A nanobody against a pyridoxamine 5'-phosphate oxidase family protein

The target, a pyridoxamine 5'-phosphate oxidase family protein from Actinomycetota, has this sequence: MLDPQIRDLAQAKNFAALTVIPASGHPMTHVMWVDADDEHILINTDIDRAKAKAMDADPRVTVAIWDAENPYRYAEVRGRVVSSVAGQEAADHINKLAGKYVGGPYTFGPTDSRVLYRIEPIRQRMM

The starting binder is a nanobody (VHH) with this sequence: QVQLVETGGGLVQPGGSLRLSCTASGFDDDDGYENWVRQAPGKGLEWLSGISVSTGKTYYADSVKGRFTISRDNAKNTLYLQMNSLQPDDTAVYFCARDGDGTLFGLFDYWGQGTQVTVSS

Structure prediction before any mutation:
Amino acid sequence: MLDPQIRDLAQAKNFAALTVIPASGHPMTHVMWVDADDEHILINTDIDRAKAKAMDADPRVTVAIWDAENPYRYAEVRGRVVSSVAGQEAADHINKLAGKYVGGPYTFGPTDSRVLYRIEPIRQRMM
Amino acid sequence: QVQLVETGGGLVQPGGSLRLSCTASGFDDDDGYENWVRQAPGKGLEWLSGISVSTGKTYYADSVKGRFTISRDNAKNTLYLQMNSLQPDDTAVYFCARDGDGTLFGLFDYWGQGTQVTVSS
């Protein structure tokens, strides 16, 4: 079950570093937008991205989220991708994220190729 | 060394056409999208179109759909934007850019220097 403090950190306007394991085996980290529900960290990316391909092939991920106003307050979630969805649900979610981060709909690329990943926390820490 | 270089800008009359080119070099993977983005005077960045490097699938903003066409010549590592029916409000600096995932404003990892397009009678 996701720690409520970490859920709140992910739902606020903070950035996350997502680390995934591509086919090469060398970890890859990208700074990106993040969300959460009561149970999962939520990550939205495009189906054609290397991080999406990595998560489809190997569900192990780590997500670090820091408080934008106090970077010494941060969380680490070692997690596992447990589901992914495409289509309208993923498009609606990237528009929700755009509302949070930029105050309007997603206009930085297409929405019909988005995928929403749900990440189950295995180990989680708040500092 | 990764580079993106735009050419093909210039002065054109309303209703005219231009084709922009962007030559890419130094990339070592085919991940992500190549994009056209513009910035009109005193305005923010506006994404116009993208093409998947791996699949060739194309995407357009509603504001340019039907007037602009993105394409890529993989043999030349060159991205194109064919712009038709140009109007004065298309006046902007046009950039090619690679690898945005919408995480931060100014979000493409690599940008060209830009090419000016001016639509004026």

The site mixes charged and nonpolar surface. Binder Tyr33 hydrogen bonds to target Asp46 and Asp48, and binder Ser52 also bonds to Asp48. Binder Asp99 pairs with target Arg49, while the nanobody's framework Trp47 lies against target Phe108, Gly109 and Pro110. Numbering is sequential along each chain and follows no antibody scheme.

Every structure and outcome here reflects a computed view of the interface, not a laboratory measurement.

Trial 1 makes the changes Y59W and L104F. Binder Tyr59, in CDR2, rests on target Pro110 and Ser113, while Leu104, in CDR3, has no consistent partner. The variant ranks about the same as the start and is not kept. Trp59 retains the old contacts and hydrogen bonds to target Asp112, and Phe104 reaches target Phe15. Binder Asp31 lets go of target Ala50, which may offset these gains.

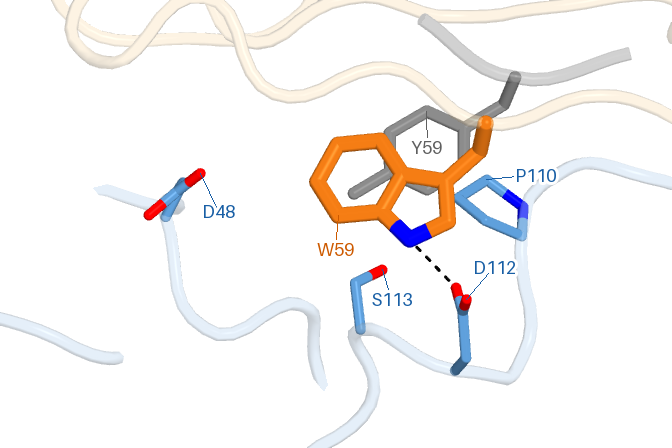
Y59W, with the old side chain gray, the new one orange, and target Asp48, Pro110, Asp112 and Ser113 blue. The close-ups each come from a single predicted structure, whose polar contacts are dashed; the text goes by what most predictions agree on, which may be fewer bonds.

Trial 2 combines D31F with Y59D. Besides the tyrosine on target Pro110, this replaces Asp31 of CDR1, which lies against target Arg49 and Ala50 and bonds to the latter's backbone. The pair ranks worse than the start, and the binder cannot be placed reliably. Losing an acid beside Arg49, or adding one near target Asp112, could be responsible.

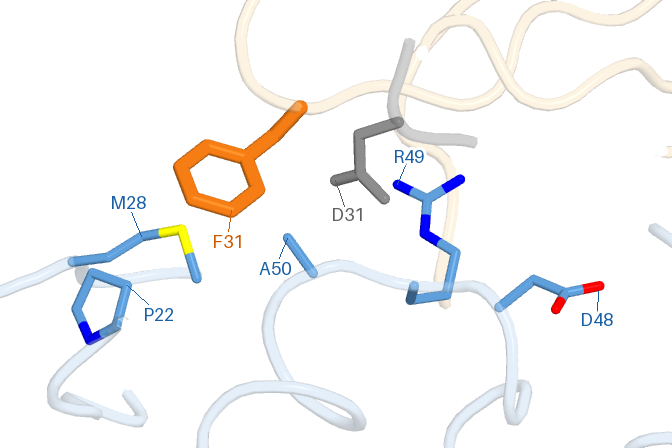
D31F, with target Asp48, Arg49 and Ala50.

In trial 3, D31R replaces the same aspartate and D101E lengthens a CDR3 acid that hydrogen bonds to target Thr45 and forms salt bridges with Lys51 and Arg114. The result ranks worse than the start, again without a trustworthy pose. The new arginine may repel target Arg49, or the glutamate may fit poorly, but the effects cannot be separated.

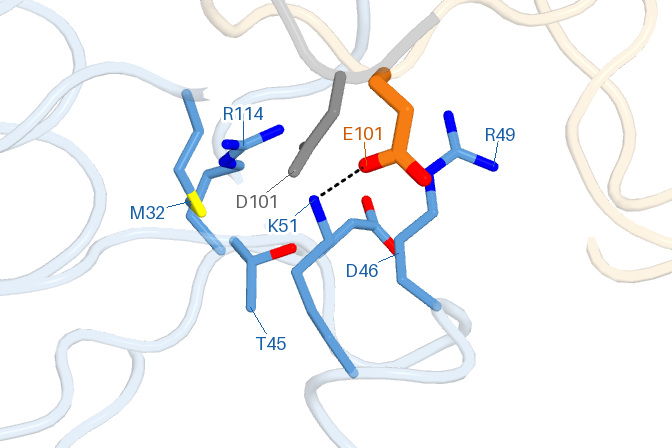
D101E, with target Thr45, Arg49, Lys51 and Arg114.

Trial 4 alters CDR2 with S54T and Y59A. Binder Ser54 grazes target Asp48 and Lys53, and Tyr59 covers target Pro110 and Ser113. The ranking hardly moves, so the start remains the best design so far. Thr54 only brushes Lys53, Ala59 still meets Pro110, and binder Tyr33 loses Asp48. In this design, a ring at position 59 seems dispensable.

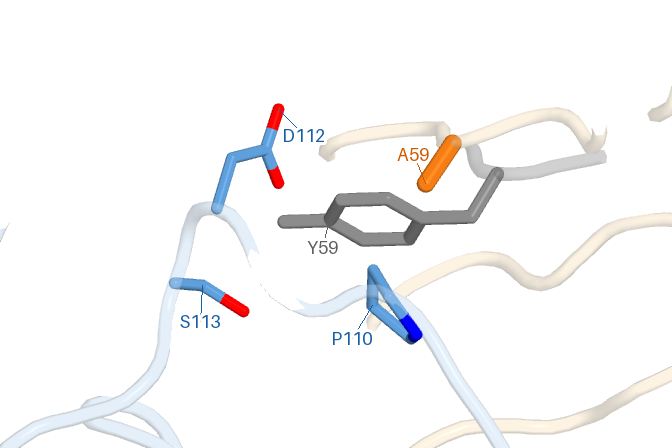
Y59A, with target Pro110, Asp112 and Ser113.

Trial 5, L107I, reshapes a CDR3 leucine that has no lasting contact with the target. It ranks level with the start and is set aside. The isoleucine meets target Phe108, a reasonable hydrophobic pairing that apparently adds little.

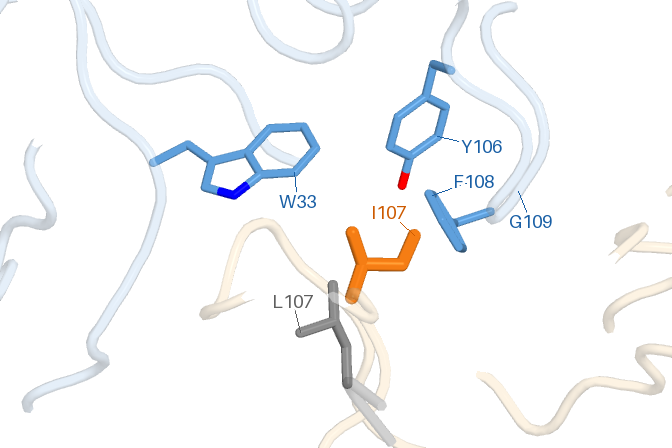
L107I, with target Trp33, Tyr106, Phe108 and Gly109.

Trial 6 applies L104Y to the unengaged binder Leu104. There is no appreciable difference from the start, and the leucine stays. The tyrosine settles against target Phe15 and Val31, so this nonpolar patch seems to accept a ring without rewarding it.

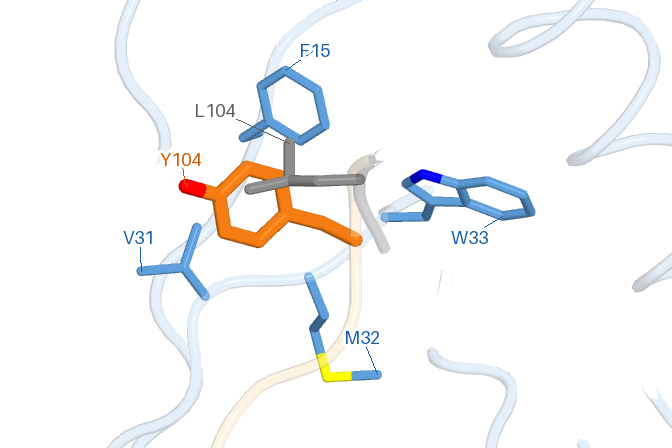
L104Y, with target Phe15, Val31, Met32 and Trp33.

Trial 7, D101Q, neutralizes the binder acid that pairs with target Lys51 and Arg114. The design ranks on a par with the start and is not adopted. Gln101 lies against target His30 and bonds through its backbone to Lys51, while binder Leu104 finds target Trp33. Either these contacts compensate, or the original salt bridges contribute little.

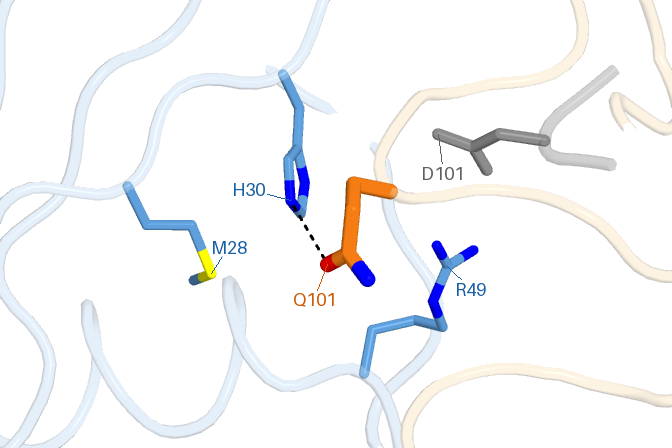
D101Q, with the old binder laid onto the new pose and target Met28, His30 and Arg49 shown.

In trial 8, F105M replaces a CDR3 phenylalanine that lacks a stable partner. The ranking is essentially unchanged, and the start stands. The flexible methionine reaches target Phe15, another contact on this patch that brings no evident benefit.

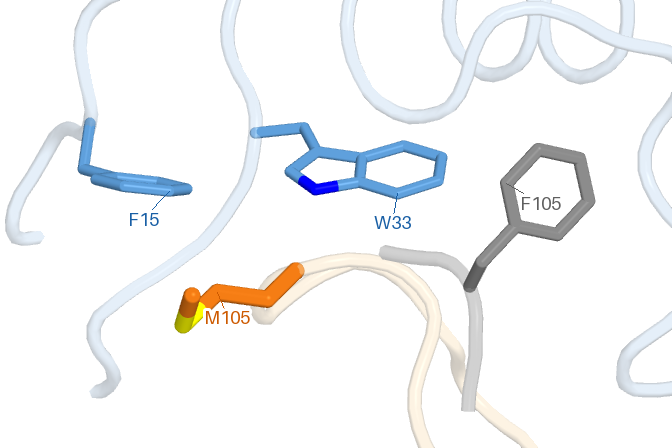
F105M, with the old binder laid onto the new pose and target Phe15 and Trp33 shown.

Trial 9, Y33R, replaces the CDR1 tyrosine that lies against target Asp46 and Asp48 and hydrogen bonds to both. It ranks far better than the start and becomes the best design so far. Arg33 forms salt bridges with both aspartates, rests against target Asp48 and Pro110, and hydrogen bonds to target Ser113. Nearby, binder Gly32 gains a backbone-to-backbone bond with Asp48, and binder Ser54 bonds to target Lys53. The likely reason is charge complementarity: a neutral hydroxyl can bond to neighboring carboxylates, but a cation also offsets their concentrated negative charge.

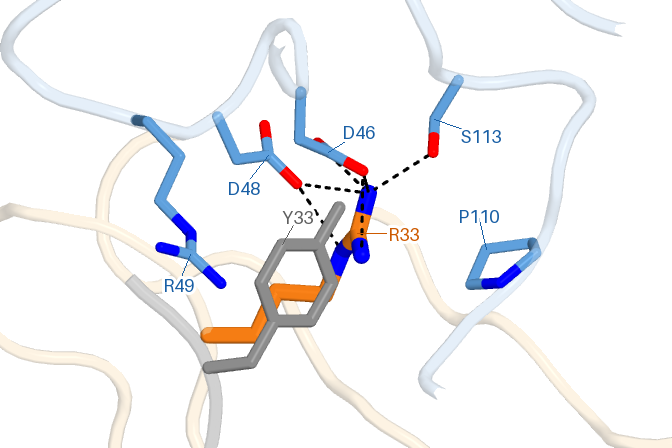
Y33R, with target Asp46, Asp48, Arg49, Pro110 and Ser113.

Trial 10 makes Y59L in the Arg33 design, removing the ring that rests on target Pro110 and Ser113. It ranks worse than the best design so far. Leu59 keeps only Pro110, and binder Gly32 and Ser52 lose their bonds to target Asp48, despite some added CDR3 contacts. Since the start tolerates alanine here alongside S54T, the tyrosine may matter mainly in supporting the arrangement around Arg33.

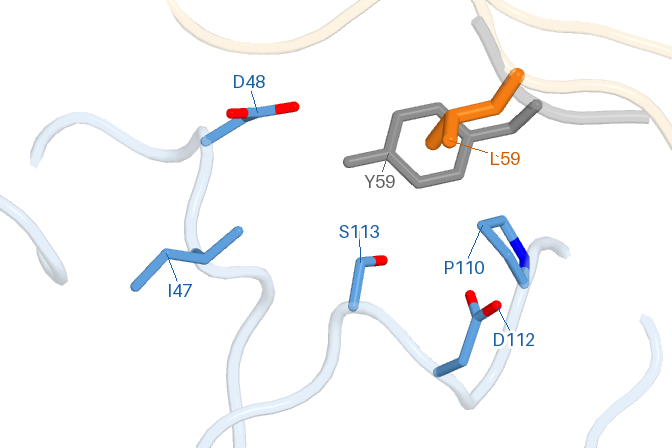
Y59L, with target Asp48, Pro110, Asp112 and Ser113.

Trial 11 pairs G32A with L104P. In the best design so far, binder Gly32 bonds to the backbone of target Asp48, and binder Leu104 now sits on target Phe15 and Val31. The variant ranks far worse. Ala32 holds no persistent contact, and Pro104 merely skims target Trp33 and Val102. Binder Arg33 also loses target Pro110, and binder Ser52 loses its bond to Asp48. A methyl group may disturb the close backbone approach in CDR1, or proline may distort CDR3.

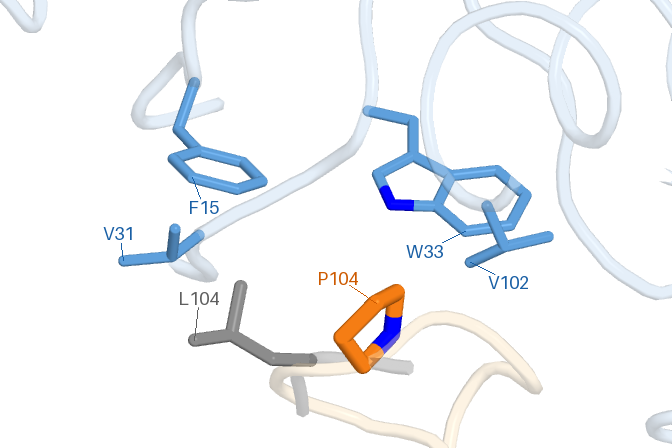
L104P, with target Phe15, Val31, Trp33 and Val102.

Trial 12, F108L, shrinks binder Phe108 in CDR3, which just reaches the target's own Phe108. It ranks alongside the Arg33 design, which is retained. The leucine's contact is equally faint, suggesting a peripheral position.

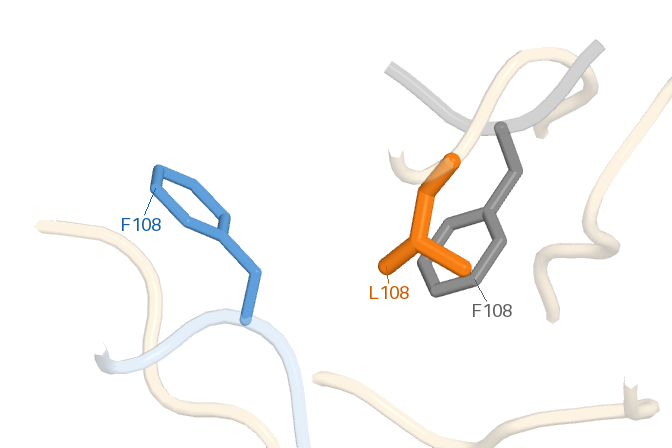
Binder change F108L, with target Phe108.

Trial 13, F105W, enlarges a binder ring that lightly brushes target Trp33. The ranking holds steady against the best design so far, and the change is dropped. Binder Asp101 gains contact with target Thr45, but Trp105 finds no regular partner, so its extra surface probably goes unused.

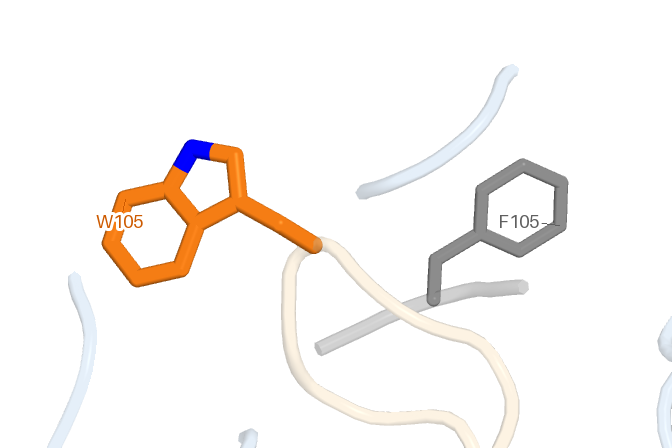
F105W, with the old binder laid onto the new pose and no target residue close enough to draw.

Trial 14 brings together S54D and G102S. Binder Ser54 hydrogen bonds to target Lys53, and Gly102 of CDR3 grazes target Arg49. The outcome is roughly a tie with the Arg33 design, which stays. Asp54 makes a salt bridge with Lys53, while Ser102 has only glancing contact with target His30, Arg49 and Lys51. The cost of stripping water from the charges may cancel what the ion pair offers.

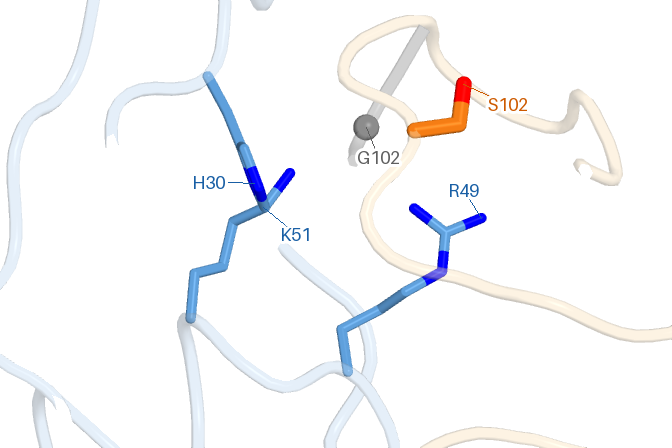
G102S, with target His30, Arg49 and Lys51.

Trial 15, Y59F, removes just the hydroxyl from the binder ring on target Pro110 and Ser113. This ranks worse than the best design so far. Phe59 keeps both contacts, although binder Ser54 loses its bond to target Lys53. The local contacts do not explain the drop, but together with Y59L it suggests that the Arg33 design favors the whole tyrosine side chain.

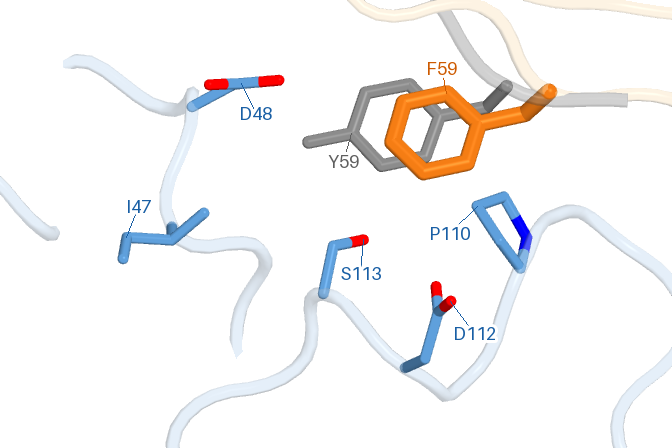
Y59F, with target Asp48, Pro110, Asp112 and Ser113.

Trial 16 combines G102S and L104P, replacing the glycine near target Arg49 and the leucine on target Phe15 and Val31. It ranks about even with the best design so far and is not carried forward. Pro104 keeps the leucine's partners, and Ser102 bonds to the backbones of target Trp33 and Asn44. Against that, binder Arg33 loses target Pro110 and binder Ser54 loses its bond to target Lys53. Proline can thus be tolerated, which points to G32A as the problem in trial 11, though Ser102 may be compensating here.

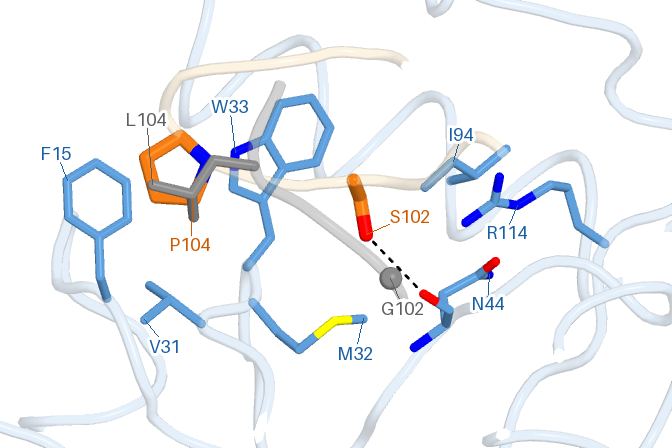
G102S and L104P, with the old binder laid onto the new pose and target Phe15, Val31, Trp33 and Asn44 shown.

Trial 17 makes R33K and F105Y. Binder Arg33 bridges target Asp46 and Asp48 and contacts Pro110 and Ser113, while binder Phe105 skims target Trp33. The pair ranks better than the Arg33 design, and both changes are kept. Lys33 reproduces the arginine's contacts, and Tyr105 has no settled partner. Binder Asp30 gains a salt bridge to target Lys53 as Ser54 releases it, and binder Tyr59 extends to target Asp112. Lysine's smaller charged tip may let the surrounding loops seat differently, but neither change can be credited alone.

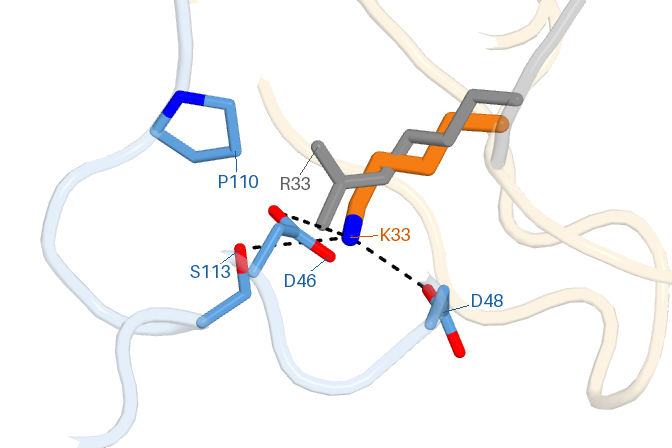
R33K, with target Asp46, Asp48, Pro110 and Ser113.

The best design overall carries Y33K and F105Y. It ranks far better than the start, and its interface is predicted with moderate confidence. Its sequence is: QVQLVETGGGLVQPGGSLRLSCTASGFDDDDGKENWVRQAPGKGLEWLSGISVSTGKTYYADSVKGRFTISRDNAKNTLYLQMNSLQPDDTAVYFCARDGDGTLYGLFDYWGQGTQVTVSS

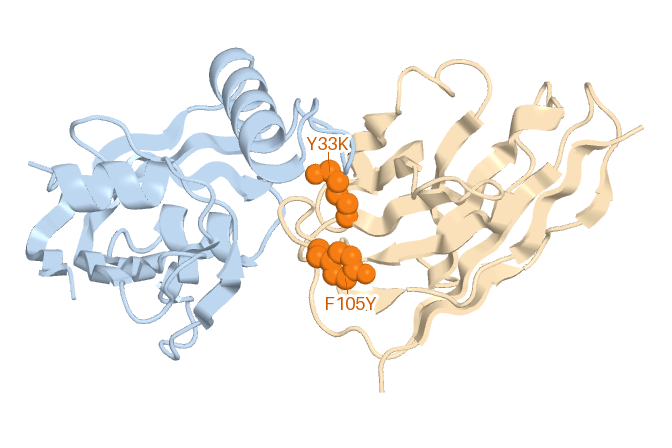
The whole final complex, with the target pale blue, the binder pale orange, and the side chains from Y33K and F105Y as orange spheres.

Above all, the predictions favor a long, positively charged side chain, lysine or arginine, at binder position 33, facing target Asp46 and Asp48. Around it they favor tyrosine at position 59, against target Pro110, Asp112 and Ser113, and probably glycine at position 32, which joins binder Ser52 in bonding to Asp48. In the final model, binder acids meet the target's bases, with Asp30 and Asp31 on Lys53 and Asp99 on Arg49. Binder Trp47 and Leu107 cover target Phe108, and binder Leu104 covers target Phe15 and Val31.

The predictions give no clear reward for exchanging hydrophobic side chains at binder positions 104, 105, 107 or 108, even where new contacts appear, and the share of Tyr105 in the final gain is unresolved. They disfavor leucine or phenylalanine at position 59 once arginine occupies position 33. On the less certain evidence of paired changes, they also disfavor adding a side chain at position 32 or putting a bulky aromatic or positive residue in place of Asp31.